Scientist: The target is a methylated-DNA-[protein]-cysteine S-methyltransferase DNA binding domain-containing protein from Terasakiispira papahanaumokuakeensis, and the binder is a nanobody.

Target sequence: MSPGLARLVEVLALLPPGRLMTYGELARQAALGSPRMSARLLGQLPDRERLPWWRIVNAQRRISEHGAQDEQHQRLAEEGLLPDTRGRYPISAFWP

Starting nanobody: EVQLVESGGGLVQAGGSLRLSCVASGITLKNNINAWYRQPPGNERDWVATIYNSRSAYADSVKGRFTVSRDNAKNTLYLQMNSLEPEDTATYYCWDDFNKIWGQGTLVTVSS

Predicted structure:
Amino acid sequence: MSPGLARLVEVLALLPPGRLMTYGELARQAALGSPRMSARLLGQLPDRERLPWWRIVNAQRRISEHGAQDEQHQRLAEEGLLPDTRGRYPISAFWP
Amino acid sequence: EVQLVESGGGLVQAGGSLRLSCVASGITLKNNINAWYRQPPGNERDWVATIYNSRSAYADSVKGRFTVSRDNAKNTLYLQMNSLEPEDTATYYCWDDFNKIWGQGTLVTVSS
């Protein structure tokens, strides 16, 4: 596992259920160079079923178009998170 | 039947130690994200420690004093708590993120 991916996994594993983080904040906490790097490394997770990738949304507080958008929406709903009519998740849900 | 059951809580003097256990049944903890949380009286539930495979992370308030570990053969999560302080008084809960289940909690009271 690369050092960057290892740092990202460590930050991601701390993100509690029912809480969200942006790609940019994930990148900052994992000491990555950009939000795009965090998005890239999320695609390389060693255990996608168990690591909470679904708790990461874009800077507009919306789910990005990455191919698993419906699954992400469902997993967030199971954690009590629903977006508004414009697809935005509540500011109060963001971690920390 | 799926459940997490904490044990090992009790009354302890400041400076003392306790070891909490969380036994899982009906699920396997191996390869899951497992965590300890605590709820001080009259407060919200706070994150304490997380373990994923061989990696662990801790809240700043417990770093260096608490150690989370997991025995996959016993399907049991542990929290070793050393140098306990009165502010560590709380009900401690274990959590399995994959199955989305909490334990019932075990009360730790630290007296000065």
């Amino acid at each position: 596992m690369s050092p960057g991916l290892a740092r990202l996994v460590e930050v991601l594993a701390l993100l509690p259920p029912g809480r969200l983080m942006t790609y940019g904040e994930l990148a900052r906490q994992a000491a990555l160079g950009s939000p795009r790097m965090s998005a890239r490394l999320l695609g390389q997770l060693p255990d996608r079923e168990r690591l909470p990738w679904w708790r990461i949304v874009n800077a507009q507080r919306r789910i990005s178009e990455h191919g698993a958008q419906d699954e992400q929406h469902q997993r967030l709903a199971e954690e009590g998170l629903l977006p508004d009519t414009r697809g935005r998740y509540p500011i109060s849900a963001f971690w920390p | 039947e799926v459940q997490l059951v904490e044990s090992g809580g009790g009354l302890v003097q400041a400076g003392g130690s306790l070891r909490l256990s969380c036994v899982a049944s009906g699920i396997t903890l191996k390869n899951n994200i497992n965590a300890w949380y605590r709820q001080p009286p009259g407060n919200e539930r706070d994150w304490v420690a997380t373990i994923y495979n061989s990696r662990s992370a801790y809240a700043d308030s417990v770093k260096g004093r608490f150690t989370v570990s997991r025995d996959n053969a016993k399907n049991t999560l542990y929290l070793q708590m050393n140098s306990l302080e009165p502010e560590d008084t709380a009900t401690y809960y274990c959590w399995d993120d994959f199955n989305k289940i909490w334990g019932q909690g075990t009360l730790v009271t630290v007296s000065s």

Where is the site?

Colleague: In the model, it spans a target helix bearing Val9, Glu10, Ala13 and Leu14, and loops around Pro17 and Arg50. Numbering is sequential along each chain, not by an antibody scheme. All structures and binding changes here are computed predictions, not laboratory measurements.

Scientist: What does the first round, Phe98Asp in the binder's CDR3 loop, do?

Colleague: It is predicted to boost binding and is carried forward. Phenylalanine rests against target Glu49 and Arg50. Aspartate keeps the Arg50 contact and adds a salt bridge, while binder Ile33 also gains contact with Arg50. A negative charge seems to suit this arginine better than an aromatic ring does.

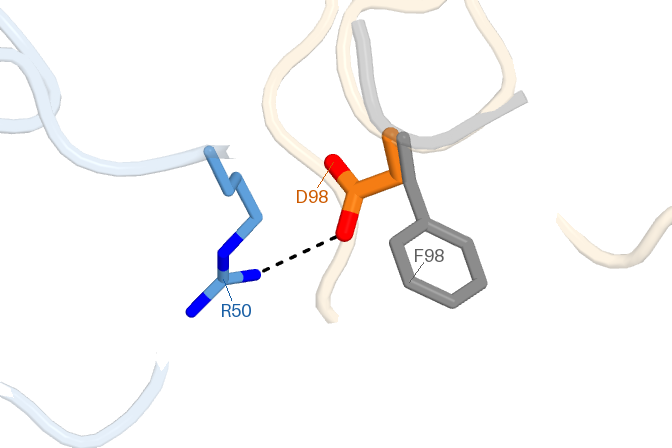
Phe98Asp beside target Arg50, with the old binder laid onto the new pose, the old side chain gray, the new orange and the target blue. Each close-up shows one of several predicted models, with close polar atoms joined by dashes; a bond that most other predictions lack is treated as absent in the text.

Scientist: And lengthening that side chain with Asp98Glu?

Colleague: Predicted affinity decreases, so Asp98 stays. Both acids touch target Arg50 and form the salt bridge, so the contacts don't explain the difference.

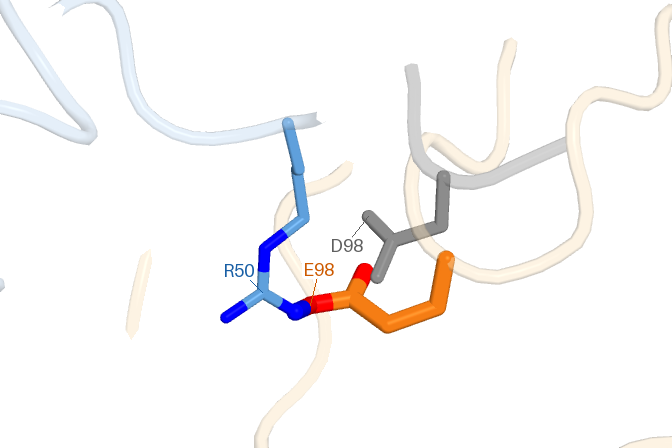
Asp98Glu beside target Arg50.

Scientist: What about Asn31Gln in CDR1?

Colleague: Predicted binding is about the same, and Asn31 stays. Either amide only grazes target Arg50.

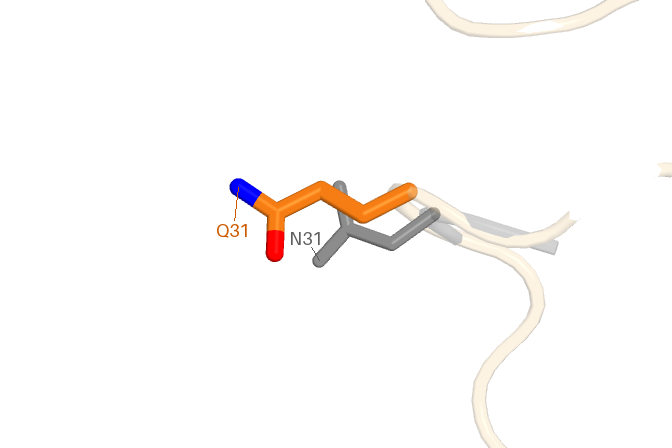
Asn31Gln, with no target residue close enough to draw.

Scientist: How does Tyr52Asn in CDR2 fare together with Lys100His in CDR3?

Colleague: The pair is expected to hurt greatly. In the best design so far, Tyr52 lies against target Val9, Glu10 and Ala13, while Lys100 only brushes target Glu49. The variant has no reliable placement. Losing the ring is the likelier cause, but the substitutions aren't separated.

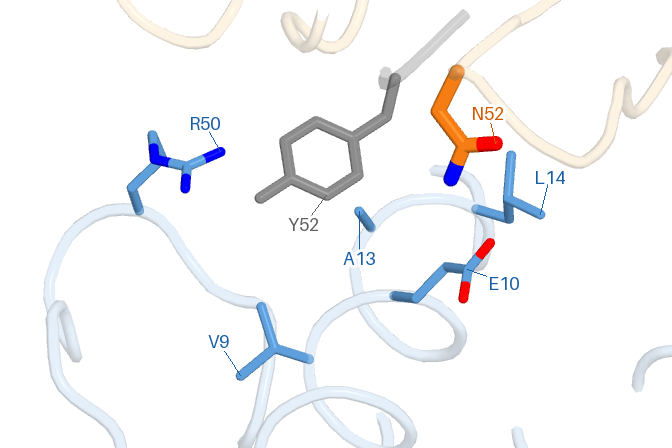
Tyr52Asn near target Val9, Glu10 and Ala13.

Scientist: And Tyr52Glu with Lys100Gln?

Colleague: Predicted affinity decreases sharply, and the pose is uncertain. Glutamate would replace a broad ring with a negative charge near target Glu10, which may be unfavorable, though the change at binder position 100 could contribute.

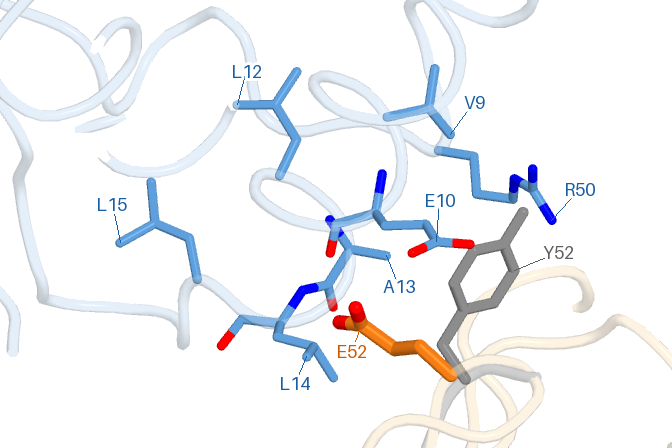
Tyr52Glu laid onto the earlier pose, near target Val9, Glu10 and Ala13.

Scientist: What does Tyr52Arg do alone?

Colleague: It is predicted to diminish binding greatly. Arginine could in principle pair with target Glu10, but no dependable pose emerges. Here replacing the tyrosine is enough, which suggests its fit against the helix matters.

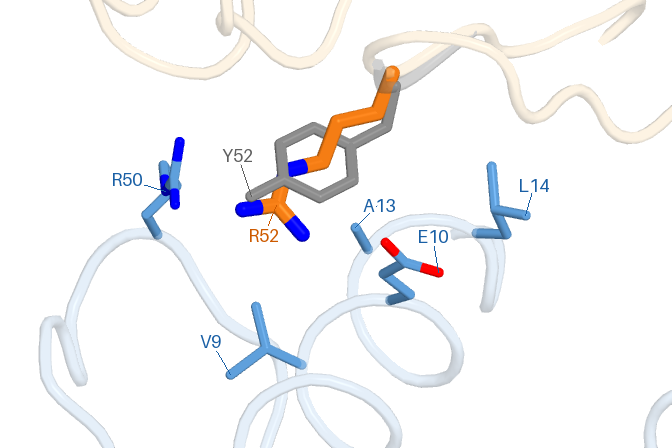
Tyr52Arg laid onto the earlier pose, near target Val9, Glu10 and Ala13.

Scientist: What about an aromatic ring in CDR1, with Asn31Phe?

Colleague: Predicted affinity hardly moves, so it isn't kept. Like asparagine, phenylalanine scarcely reaches target Arg50, and its bulk apparently goes unused.

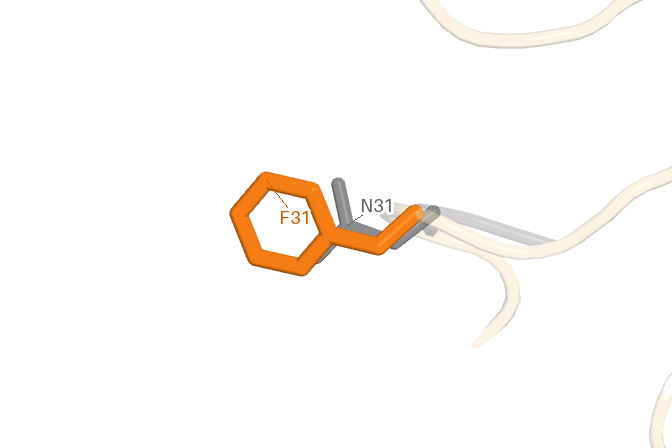
Asn31Phe, with no target residue close enough to draw.

Scientist: And Thr50Ile in CDR2, combined with Lys100Ser?

Colleague: Together they are expected to hurt badly. Binder Thr50 sits against target Leu14, and Lys100 skims target Glu49, but the variant can't be placed with confidence. Isoleucine might crowd the leucine, although neither substitution can be singled out.

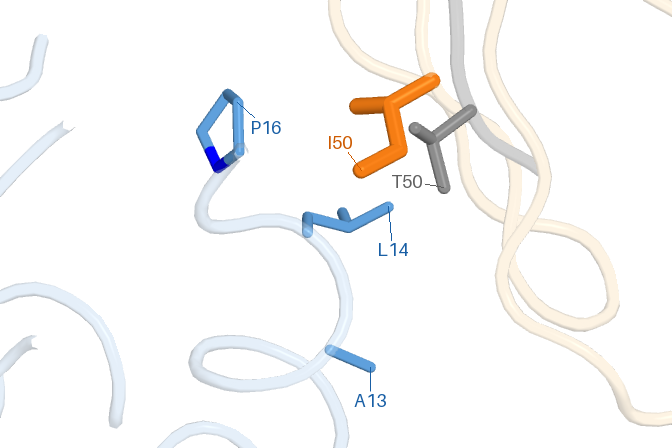
Thr50Ile near target Ala13, Leu14 and Pro16.

Scientist: How does Ile33Met in CDR1 do?

Colleague: Predicted affinity decreases steeply. Ile33 touches target Ala13 and Arg50, linking the helix and loop parts of the site. Methionine leaves the pose unresolved. It is also hydrophobic, but its longer, unbranched shape may fit poorly.

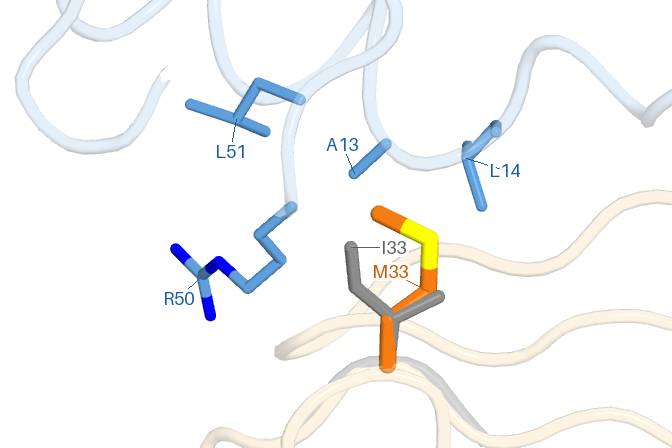
Ile33Met laid onto the earlier pose, near target Ala13 and Arg50.

Scientist: What about Ser56Arg in CDR2?

Colleague: It is predicted to diminish binding. Both side chains make only glancing contact with target Leu14, so the contacts offer no clear reason.

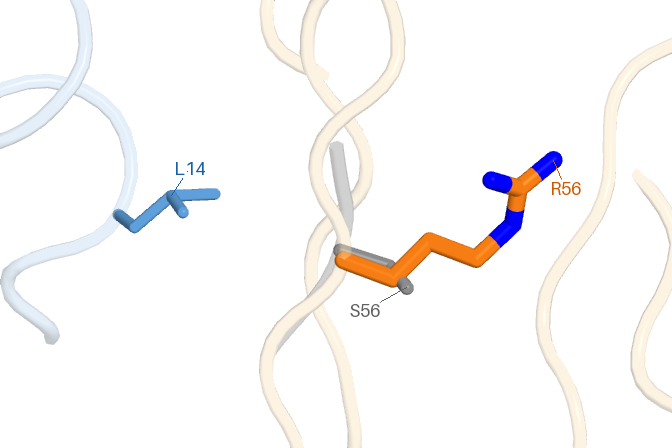
Ser56Arg beside target Leu14.

Scientist: And Tyr52Leu with Ser56Tyr?

Colleague: This round is expected to hurt considerably, with no trustworthy pose. Tyr52 covers the target helix, whereas Ser56 hardly meets target Leu14. Leucine plus a tyrosine elsewhere in the loop apparently can't replace that arrangement, though their separate effects are unknown.

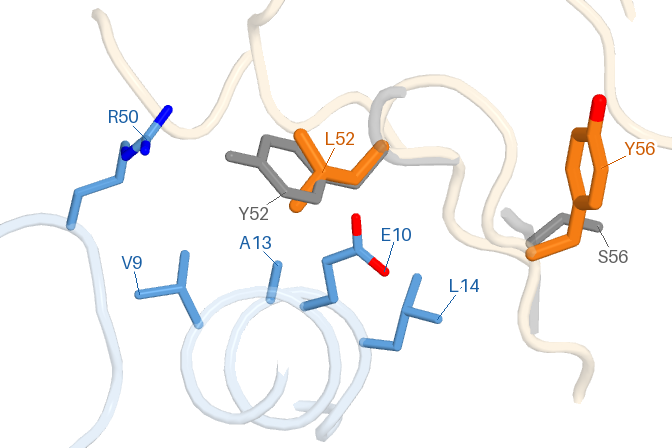
Tyr52Leu and Ser56Tyr laid onto the earlier pose, near target Val9, Glu10, Ala13 and Leu14.

Scientist: What happens with Ile33Ser?

Colleague: It is predicted to diminish binding severely, and the placement is unreliable. Small, polar serine probably can't fill the space isoleucine occupies by target Ala13 and Arg50.

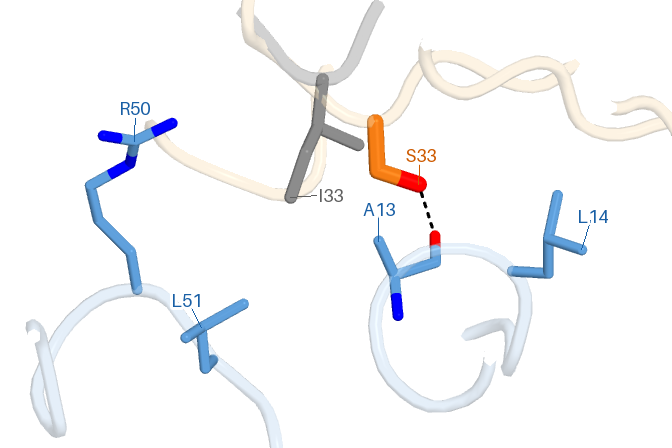
Ile33Ser near target Ala13, Leu14, Arg50 and Leu51.

Scientist: And Ile33Val?

Colleague: Again predicted affinity decreases greatly, without a settled pose. Valine keeps the branching and is just one carbon smaller. Taken with methionine and serine, this suggests that the space by target Ala13 and Arg50 demands a precise shape.

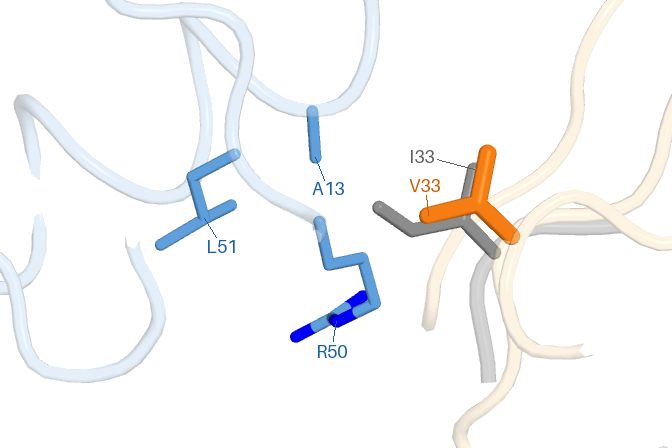
Ile33Val near target Ala13, Arg50 and Leu51.

Scientist: What does Arg55Ala in the binder's CDR2 do?

Colleague: It is expected to help, and joins Asp98 in the best design so far. Arginine forms a salt bridge with target Glu10 and touches Leu14, whereas alanine simply nestles against Glu10. The bridge may not repay the cost of immobilizing a long side chain and stripping away its water.

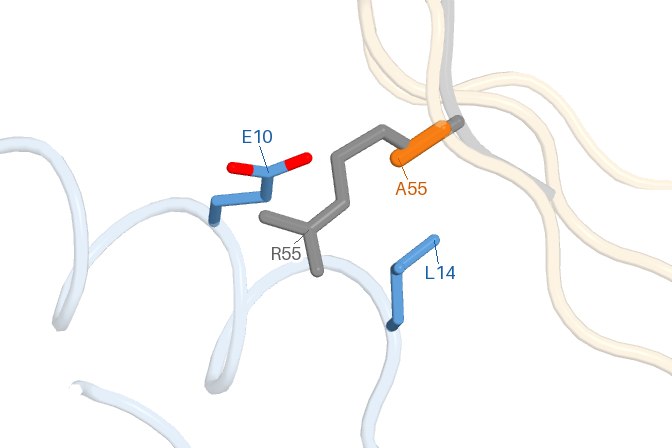
Arg55Ala beside target Glu10 and Leu14.

Scientist: How about Asn31Gly in CDR1 with Asp97Glu in CDR3?

Colleague: Predicted affinity increases greatly, and both are carried forward. The old residues only graze target Arg50. Now Gly31 hydrogen-bonds to it through the binder's backbone, and Glu97 lies against it. Binder Lys100 also gains a hydrogen bond to the backbone of target Glu49. Glycine's flexibility and glutamate's reach may each contribute, but the credit can't be divided.

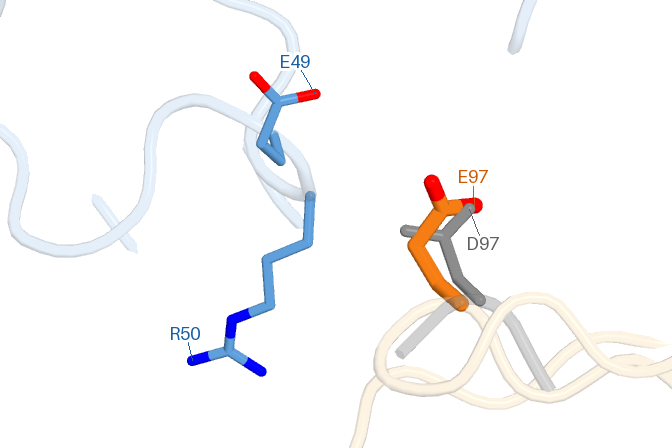
Asp97Glu beside target Glu49 and Arg50.

Scientist: And Tyr52Phe with Asp98Asn?

Colleague: They are predicted to diminish binding substantially. Phe52 retains the contacts with target Val9, Glu10 and Ala13. Neutral Asn98 loses the salt bridge and most contact with target Arg50, and binder Gly31 loses its hydrogen bond. That points toward the missing charge, without ruling out a role for tyrosine's hydroxyl.

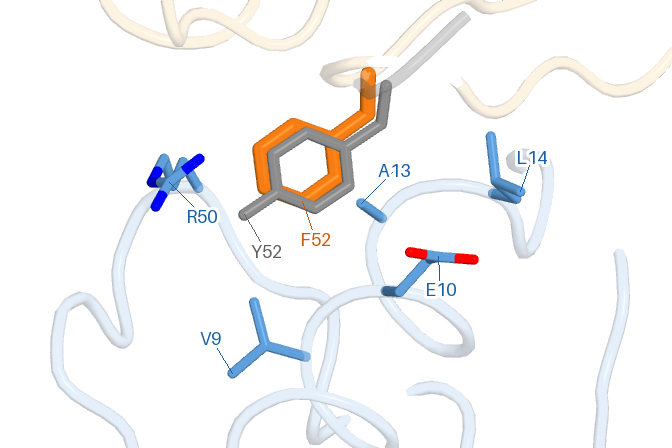
Tyr52Phe near target Val9, Glu10 and Ala13.

Scientist: What about Ala55Phe?

Colleague: It is expected to hurt a great deal. Alanine sits against target Glu10, while phenylalanine yields no convincing pose. Since the long but flexible arginine is accommodated here, the trouble may be the ring's rigid bulk.

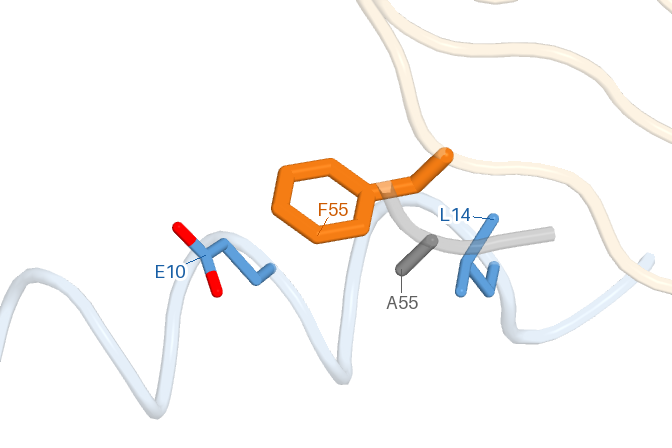
Ala55Phe beside target Glu10 and Leu14.

Scientist: How does a larger ring fare, with Tyr52Trp?

Colleague: Predicted affinity decreases markedly, and the pose is in doubt. Tryptophan may be too large for tyrosine's place against target Val9, Glu10 and Ala13, so being aromatic seems insufficient.

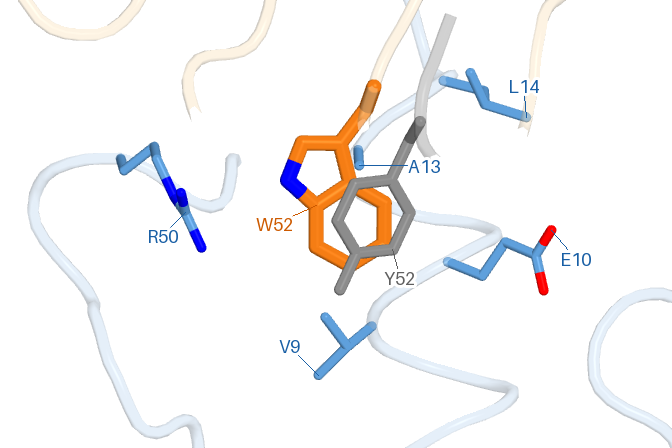
Tyr52Trp near target Val9, Glu10 and Ala13.

Scientist: And Tyr52Ile?

Colleague: That too is predicted to diminish binding greatly, leaving no credible placement. A branched hydrophobic side chain probably can't reproduce the flat face that tyrosine offers the target helix.

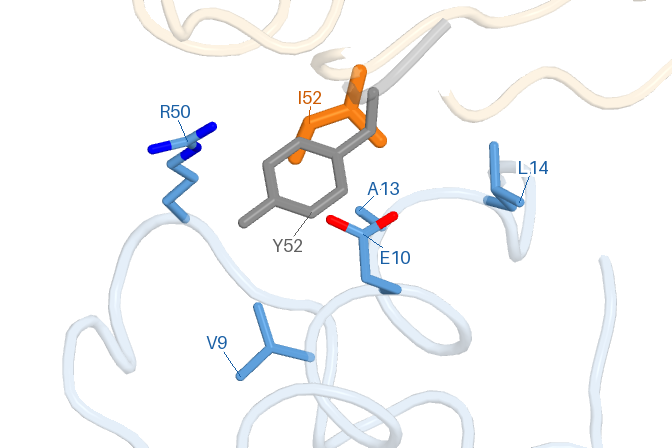
Tyr52Ile near target Val9, Glu10 and Ala13.

Scientist: Which design comes out best overall?

Colleague: The one carrying Asn31Gly, Arg55Ala, Asp97Glu and Phe98Asp. Its predicted binding is far better than the starting nanobody's, and its interface is modelled with confidence.

Final sequence: EVQLVESGGGLVQAGGSLRLSCVASGITLKGNINAWYRQPPGNERDWVATIYNSASAYADSVKGRFTVSRDNAKNTLYLQMNSLEPEDTATYYCWDEDNKIWGQGTLVTVSS

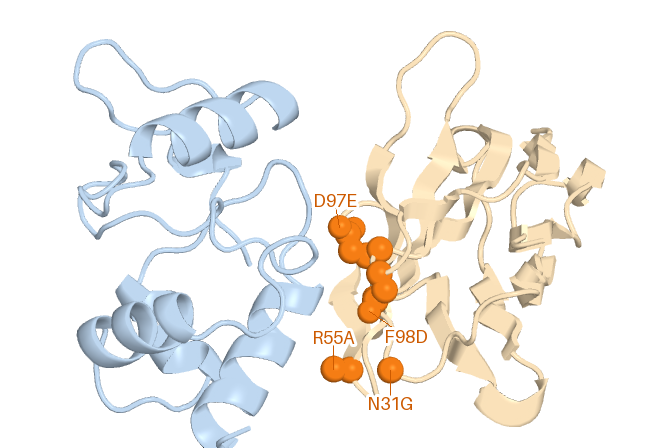
The final complex, with the target pale blue, the binder pale orange and side chains that differ from the start as orange spheres.

Scientist: So what does this target want from a binder?

Colleague: The predictions favor surrounding target Arg50, with a short acid, Asp98, for the salt bridge, Glu97 alongside, and a backbone hydrogen bond from Gly31. Nearby, binder Lys100 holds the backbone of target Glu49.

Along the helix, they favor close fit: Ile33 spanning target Ala13 and Arg50, Tyr52 over target Val9, Glu10 and Ala13, and a small Ala55 against target Glu10. Binder Thr50 and Ala57 cover target Leu14. In the framework, Tyr37 meets target Pro17, and Trp47 meets target Pro16, Pro17 and Trp95, though no round probes those framework contacts.

They argue against replacing binder Ile33 or Tyr52, even with similar side chains, and against a bulky ring at 55, arginine at 56, or a longer acid at 98. Removing the charge at 98 is probably best avoided too.